# Side-chain swaps in a minibinder for a bacterial dehydratase

The target was the 3-hydroxylacyl-ACP dehydratase of Treponema primitia, an enzyme of fatty acid synthesis. Its site combined a strand available for backbone pairing, a helical surface bearing aromatic side chains, and loops with both nonpolar and charged residues.

Target sequence: MIGGNIERDELLTLLPHKGKMFLLSRILAYDTSKRTLRAEYDITRDCLFYDPELGGVPAWVSFEFMAQSISSLSGLVSRERGEPPKLGCILSVSNMEIKRPLLKAGTTVCIDVNKDCMVEGVFSFDCTVSLDGTEAVAAKLMVMDVDDLSIFTKGA

Starting binder, 84 residues long: FYYVLTFNSRSSSKEKPSNRRRLAQILFLNVFFRPLVDKKDLSESQIRRIARYHLKLARKIESGEMDYVEAARELREYYEEVIQ

Modelled complex:
Amino acid sequence: MIGGNIERDELLTLLPHKGKMFLLSRILAYDTSKRTLRAEYDITRDCLFYDPELGGVPAWVSFEFMAQSISSLSGLVSRERGEPPKLGCILSVSNMEIKRPLLKAGTTVCIDVNKDCMVEGVFSFDCTVSLDGTEAVAAKLMVMDVDDLSIFTKGA
Amino acid sequence: FYYVLTFNSRSSSKEKPSNRRRLAQILFLNVFFRPLVDKKDLSESQIRRIARYHLKLARKIESGEMDYVEAARELREYYEEVIQ
């Protein structure tokens, strides 16, 4: 299913927890079949990880933007199937490259997460965070559902 | 909401090993931070105070002044102080 334009109130319904740590401002576009999603985050002085010493959000916070975007996409897949949201697990973060160390206040960053492959319940996502149309952060995240973790601890 | 089991900070051949190590430590500190603020029914003000301290510790890791073990201890001690 292809869709978009999900505002924050609806976005919060896609998560397994209504945590006060949810950062994303909105979803612009998604495709649950291809497992792709584009989100936005508005950088303001009220942001949780706003650093007044730097005048913005440090780029390493993009890990959270990427993880929460994948979680939101997972929530959309679950909703399409009529299932409750699931807890996810990040197995690895690799090839993380920061090209811009600061996400300045007064801008909106764009987060793109795109499934690369899936093997035995483990999803690989290529993730980027862009500022003014230019890539600021990139990383590869490997993720799976928490329930699927039991296959790694059983039958040792 | 999610958990993280491992960080692999493999990067392009041009990135310095110390930069990759410090980034991994900052991300690990962030993973340590999340259950502290998700476990308890904290006010927004308390969460913001802890997050601000996390930002300070991340800067110290980035500069090489502090490693992950020291930063995690400091963050936990501050968390304990905030929730009193």

The binder's opening loop and strand ran along target residues Gly88 to Asn95. Its first helix covered the target's Trp60, Phe63 and Met21, and its second lay against the target loop carrying Leu48, Phe49 and Asp51. All structures and effects on binding described here were computed, and none was measured.

## 1. Positions 1, 6 and 20

Swapping phenylalanine 1 to tryptophan, threonine 6 to glutamate and arginine 20 to glutamine improved predicted binding. In the binder's strand, Thr6 had hydrogen-bonded to target Leu91, whereas Glu6 paired its backbone with both Leu91 and Val93. Phe1 had rested on target Leu87, which Trp1 only brushed, and Gln20 brought a faint contact with target Met96. Better strand pairing may explain the gain, although no swap was tested alone. This variant became the running best.

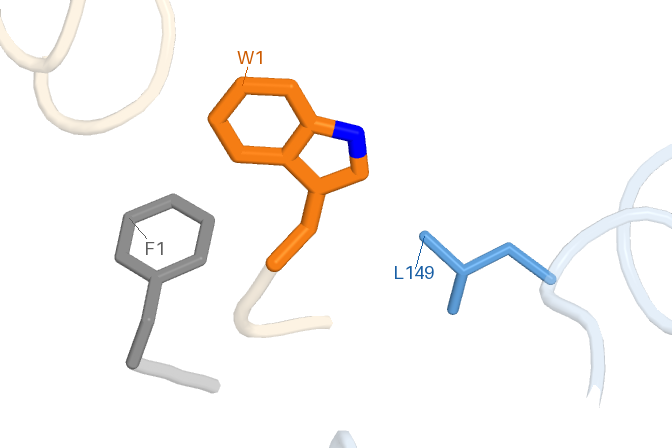
Phenylalanine 1 to tryptophan near target Leu149, with the old binder laid onto the new pose, the old side chain gray, the new one orange and the target residue blue. These views use one predicted model apiece and draw its polar contacts as dashes; the description keeps to bonds found in a majority of the models.

## 2. Positions 1, 20 and 55

With tryptophan 1 to lysine, glutamine 20 to valine and leucine 55 to phenylalanine, the variant ranked far worse than the running best. It could not be placed reliably on the target. Trp1 and Gln20 had made only glancing contacts, but Leu55, in the second helix, had nestled among target Phe49, Asp51 and Pro58. An aromatic ring may have been too bulky there.

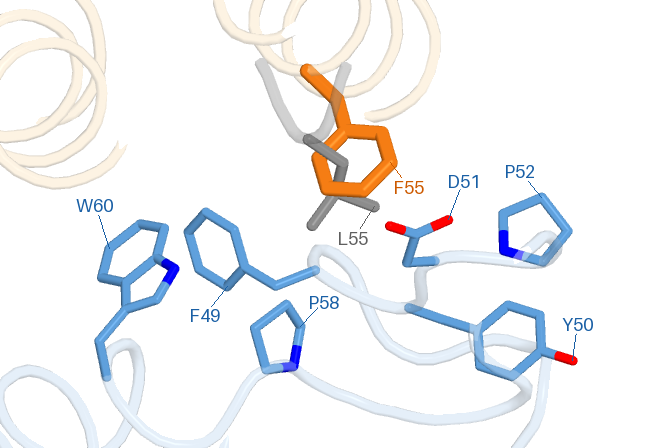
Leucine 55 to phenylalanine among target Phe49, Asp51, Pro58 and Trp60.

## 3. Positions 4 and 11

Valine 4 to isoleucine and serine 11 to glycine left predicted binding essentially unchanged. Val4 had leaned on target Phe63 and Ile90, while the larger Ile4 met target Phe152 and formed backbone hydrogen bonds with Ile90 and Leu91. Binder position 11 had no lasting contact in either form. The opening loop seemed to exchange contacts of similar worth, and the swaps were not kept.

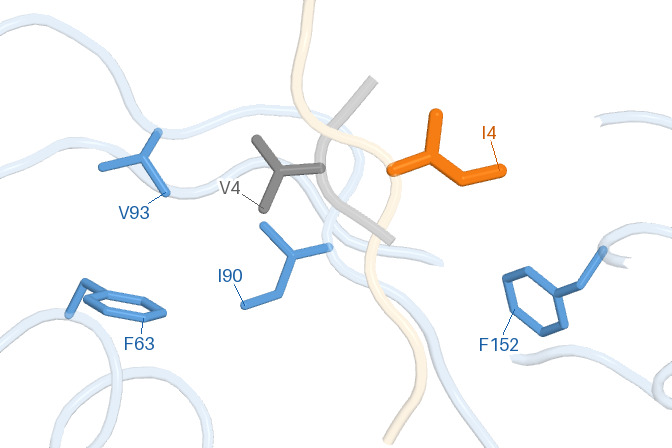
Valine 4 to isoleucine with target Phe63, Ile90, Val93 and Phe152.

## 4. Positions 8 and 58

Predicted affinity decreased sharply on swapping asparagine 8 to glutamine and alanine 58 to methionine. Asn8 had paired its backbone with target Val93 and Asn95 and lain against Ser94. Gln8, a methylene longer, kept only a light touch, and binder Leu5 lost its backbone bond to target Leu91. Met58 met target Trp60 as alanine had, so a loosened strand seemed the likelier cause.

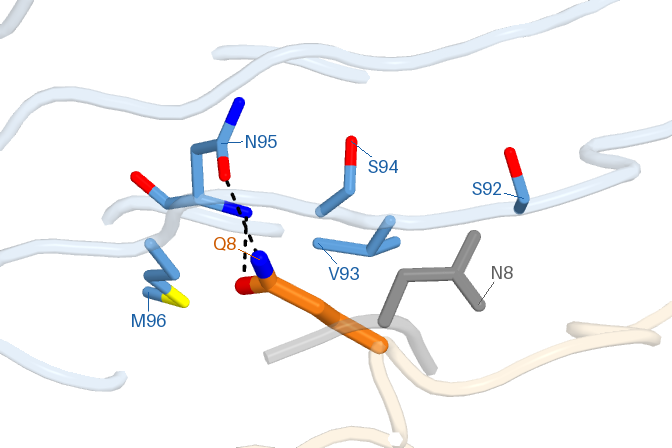
Asparagine 8 to glutamine beside target residues Ser92 to Met96.

## 5. Positions 23, 43 and 51

Leucine 23 to isoleucine, serine 43 to tryptophan and alanine 51 to serine made the design far less likely to bind, by the model. No trustworthy complex emerged. Leu23 had sat against target Met96 and Ile98, and Ala51 against target Leu48, while Ser43 had grazed target Lys20. Altered branching or a new hydroxyl could have upset those nonpolar contacts, though the bulky tryptophan might also have interfered.

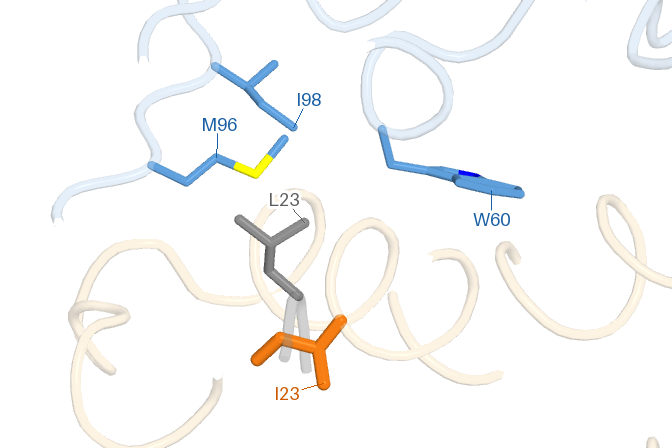
Leucine 23 to isoleucine near target Trp60, Met96 and Ile98, with the variant laid onto the earlier pose.

## 6. Positions 10 and 55

A variant carrying arginine 10 to alanine and leucine 55 to methionine ranked worse. Binder position 10 remained at the fringe of target Asn95. Met55 still touched target Phe49 and Pro58 but traded Asp51 for Tyr50, and binder Phe7 parted from target Met96. Flexible methionine perhaps filled this recess less well than branched leucine.

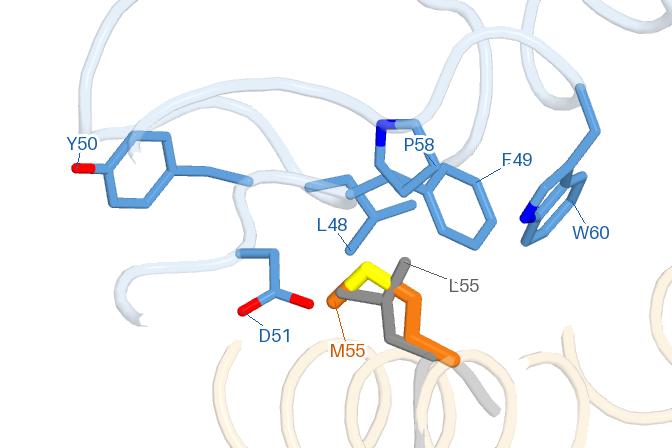
Leucine 55 to methionine among target Phe49, Tyr50, Asp51 and Pro58.

## 7. Positions 2, 33 and 44

After tyrosine 2 to arginine, phenylalanine 33 to tyrosine and glutamate 44 to tyrosine, predicted affinity was much lower. Tyr2 had covered target Ala67 and Ile90, whereas Arg2 found no stable partner, and the binder shifted. Tyr33 preserved the contacts with target Met21 and Phe49, and Tyr44 gained hydrogen bonds to the target backbone at Asp46 and Leu48. These additions apparently could not offset the disturbance of the opening loop.

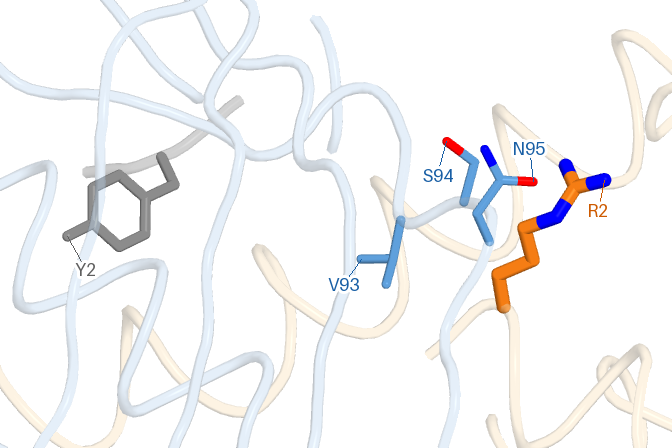
Tyrosine 2 to arginine with target Val93, Ser94 and Asn95, the old binder laid onto the new pose.

## 8. Positions 37, 52 and 55

Valine 37 to isoleucine, arginine 52 to glutamine and leucine 55 to tyrosine greatly reduced predicted binding. The binder's placement became uncertain, so no new contacts could be read. Val37 had touched target Met21, and Arg52 target Pro52. The result echoed that of phenylalanine at binder position 55, again suggesting crowding beside target Phe49 and Pro58.

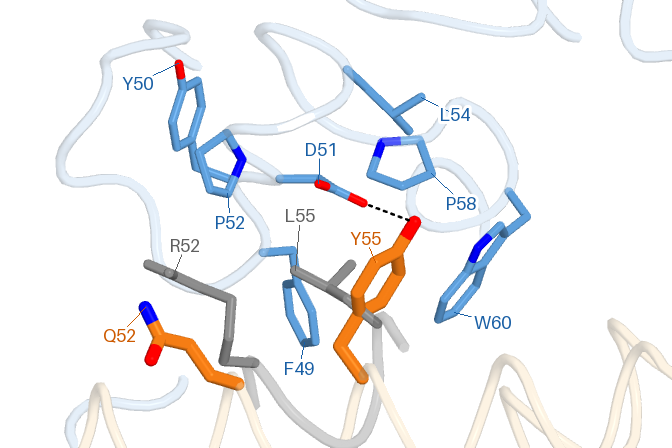
Leucine 55 to tyrosine and arginine 52 to glutamine near target Phe49, Asp51, Pro52 and Pro58.

## 9. Positions 3, 8 and 38

The combination of tyrosine 3 to tryptophan, asparagine 8 to leucine and aspartate 38 to threonine ranked far worse. Tyr3 had touched target Cys89 and paired with the backbone of Ile90, but in a shifted pose Trp3 lay against target Phe152. Leu8 lost hold of the target strand, and binder Glu6 lost its bond to target Val93. Thr38 stayed peripheral. As with glutamine at position 8, frayed strand pairing was a plausible cause.

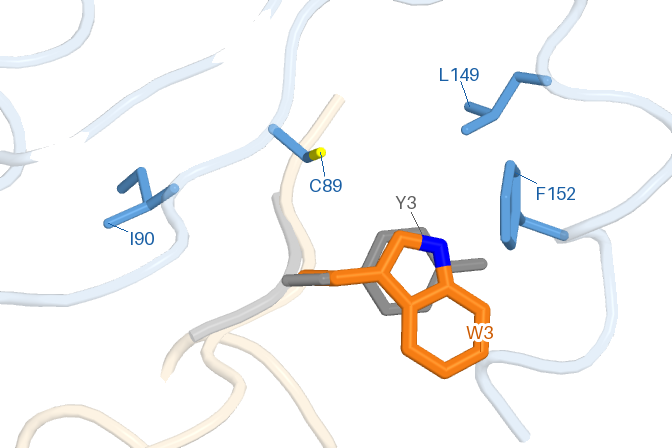
Tyrosine 3 to tryptophan with target Cys89, Ile90, Leu149 and Phe152.

## 10. Positions 5 and 23

Swapping leucine 5 to aspartate and leucine 23 to phenylalanine brought a large decrease in predicted affinity. Leu5 had both lain against target Leu91 and paired with its backbone, while Asp5 merely skimmed target Ile90. Phe23 left target Met96 and Ile98 for Trp60 as the binder moved. A carboxylate is costly to bury against nonpolar groups, and position 23 may have needed leucine's particular shape.

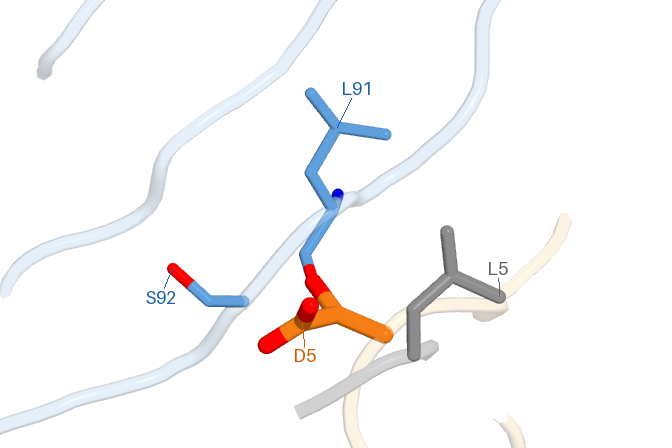
Leucine 5 to aspartate beside target Leu91 and Ser92.

## 11. Positions 38 and 59

By the model, aspartate 38 to arginine with arginine 59 to glutamine was much less likely to bind. Arg59 had formed a salt bridge with target Asp51 and touched Glu53, but neutral Gln59 offered only a hydrogen bond to Asp51. Arg38 lost aspartate's slight contacts with target Gly19 and Met21, and the pose changed. Weaker charge pairing with the acidic loop may have contributed.

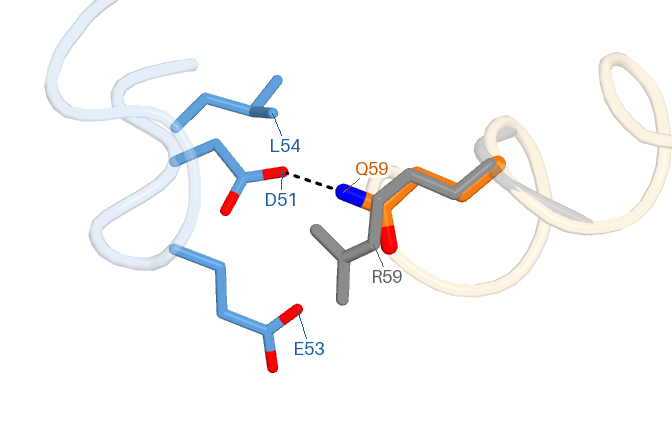
Arginine 59 to glutamine near target Asp51, Glu53 and Leu54.

## 12. Positions 27 and 44

Predicted binding was strongly reduced by leucine 27 to glutamate and glutamate 44 to arginine. Leu27, in the first helix, had pressed against target Phe63, whereas Glu27 made no lasting contact and the binder was displaced. Position 44 only exchanged a marginal contact with target Lys20 for one with Asp46. Presenting a charge to the aromatic surface was probably the greater liability.

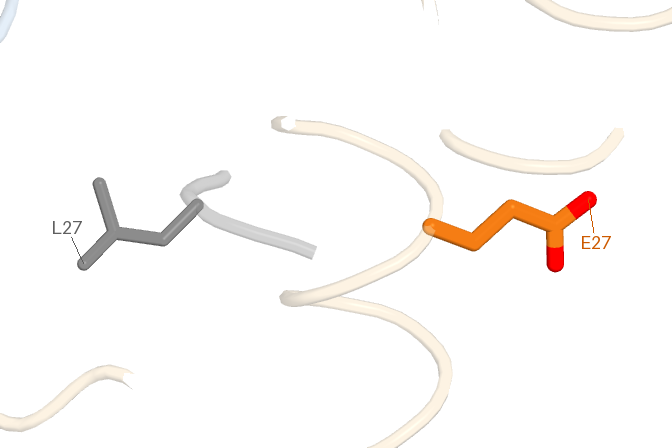
Leucine 27 to glutamate, with the old binder laid onto the new pose and no target residue close enough to draw.

## 13. Positions 38, 48 and 55

With aspartate 38 to tyrosine, arginine 48 to isoleucine and leucine 55 to tryptophan, the design ranked far worse. Modelling gave no dependable arrangement of the two proteins. Asp38 had been peripheral, and isoleucine's side chain could not replace the hydrogen bond from Arg48 to the backbone of target Asp46. Tryptophan fitted the pattern of aromatic rings faring poorly at position 55, presumably for lack of room.

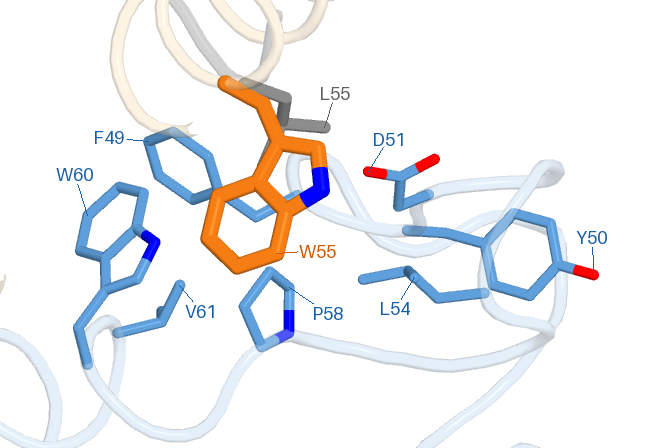
Leucine 55 to tryptophan among target Phe49, Asp51, Pro58 and Trp60, with the variant laid onto the earlier pose.

## 14. Positions 10 and 35

Predicted affinity increased with arginine 10 to serine and proline 35 to alanine. Arg10 had scarcely reached target Asn95, whereas the small Ser10 settled against it and made a hydrogen bond through its backbone. Position 35 had no lasting target contact before or after, but removing a proline may have steadied the first helix. Either swap could have been responsible, and both were carried into the new running best.

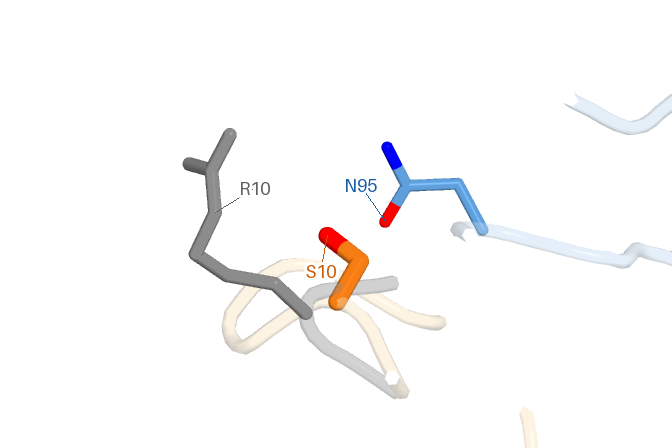
Arginine 10 to serine beside target Asn95.

## 15. Positions 15 and 48

Glutamate 15 to aspartate and arginine 48 to valine ranked about level with the new running best. Val48 gave up arginine's hydrogen bond and salt bridge to target Asp46, and binder Asp41 lost its salt bridge to target Lys20. Position 15 stayed marginal. Those polar links may have been dispensable, or offset by gains such as binder Val4 meeting target Ile90. Neither swap was kept.

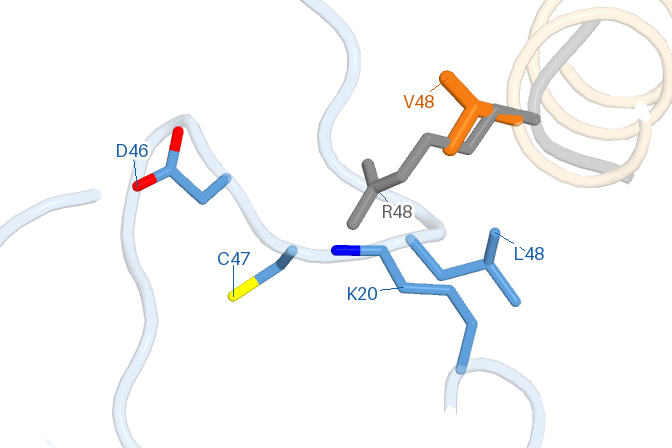
Arginine 48 to valine with target Lys20, Asp46, Cys47 and Leu48.

## 16. Positions 2, 15 and 59

Tyrosine 2 to glutamine, glutamate 15 to leucine and arginine 59 to glutamine gave lower predicted affinity. Binder positions 2 and 15 touched the target only lightly, both before and after. The clearest loss was the salt bridge from Arg59 to target Asp51, which again suggested that a positive charge was useful there.

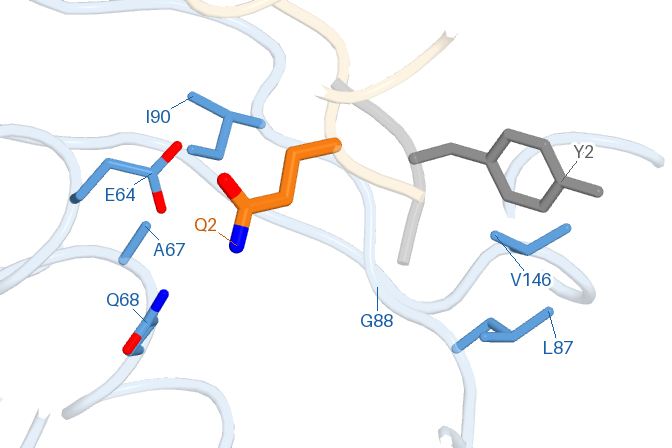
Tyrosine 2 to glutamine near target Glu64, Ala67, Gly88 and Ile90.

## 17. Positions 2, 26 and 42

A variant combining tyrosine 2 to glutamine, isoleucine 26 to phenylalanine and leucine 42 to aspartate was far less likely to bind, by the model. Its position on the target was unresolved. Ile26 had rested on target Trp60, and the backbone of Leu42 had hydrogen-bonded to target Lys20. Since Gln2 had also appeared in a milder loss, added bulk at position 26 or charge at 42 probably contributed.

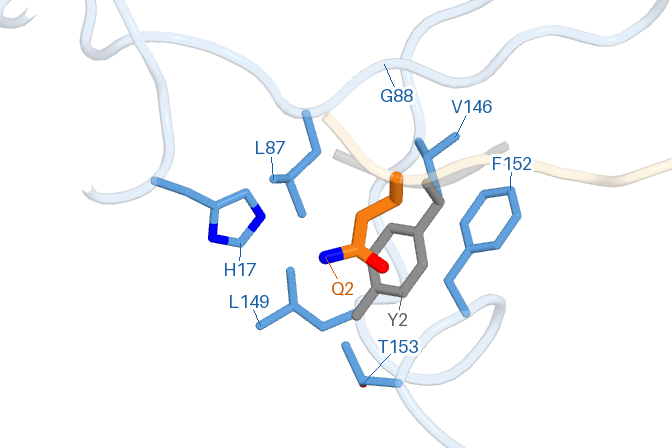
Tyrosine 2 to glutamine with target His17, Leu87, Gly88 and Phe152.

## What the target asked of a binder

Variant 14 was the best overall. It ranked better than the start, had a confidently predicted interface, and carried the new residues Trp1, Glu6, Ser10, Gln20 and Ala35.

Final sequence: WYYVLEFNSSSSSKEKPSNQRRLAQILFLNVFFRALVDKKDLSESQIRRIARYHLKLARKIESGEMDYVEAARELREYYEEVIQ

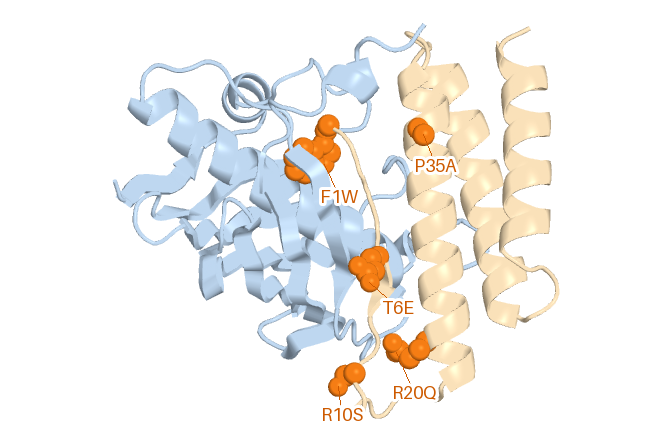
The final complex, with the target pale blue, the binder pale orange and the side chains that differ from the start as orange spheres.

The predictions favored a binder whose backbone paired along the target from Ile90 to Asn95, with nonpolar leucine at position 5, asparagine at 8 and, in the best design, glutamate at 6 and serine at 10. Aromatic residues led into this stretch, with Trp1 finally lying against target Ala67, Ser71 and Leu87.

On the binder's helices, they favored aliphatic side chains of moderate size: Leu23 against target Met96 and Ile98, Ile26 against target Trp60, Leu27 against target Phe63, and Leu55 beside target Phe49 and Pro58. A positive charge at position 59, facing target Asp51, appeared more valuable than one at 48.

The predictions disfavored aromatic rings at binder position 55, acids at 5 and 27, and replacement of Tyr2, Asn8 or Leu23. Swaps of Asp38 also always accompanied large losses, which its faint contacts did not explain. Because every variant combined swaps, each of these preferences remained an inference.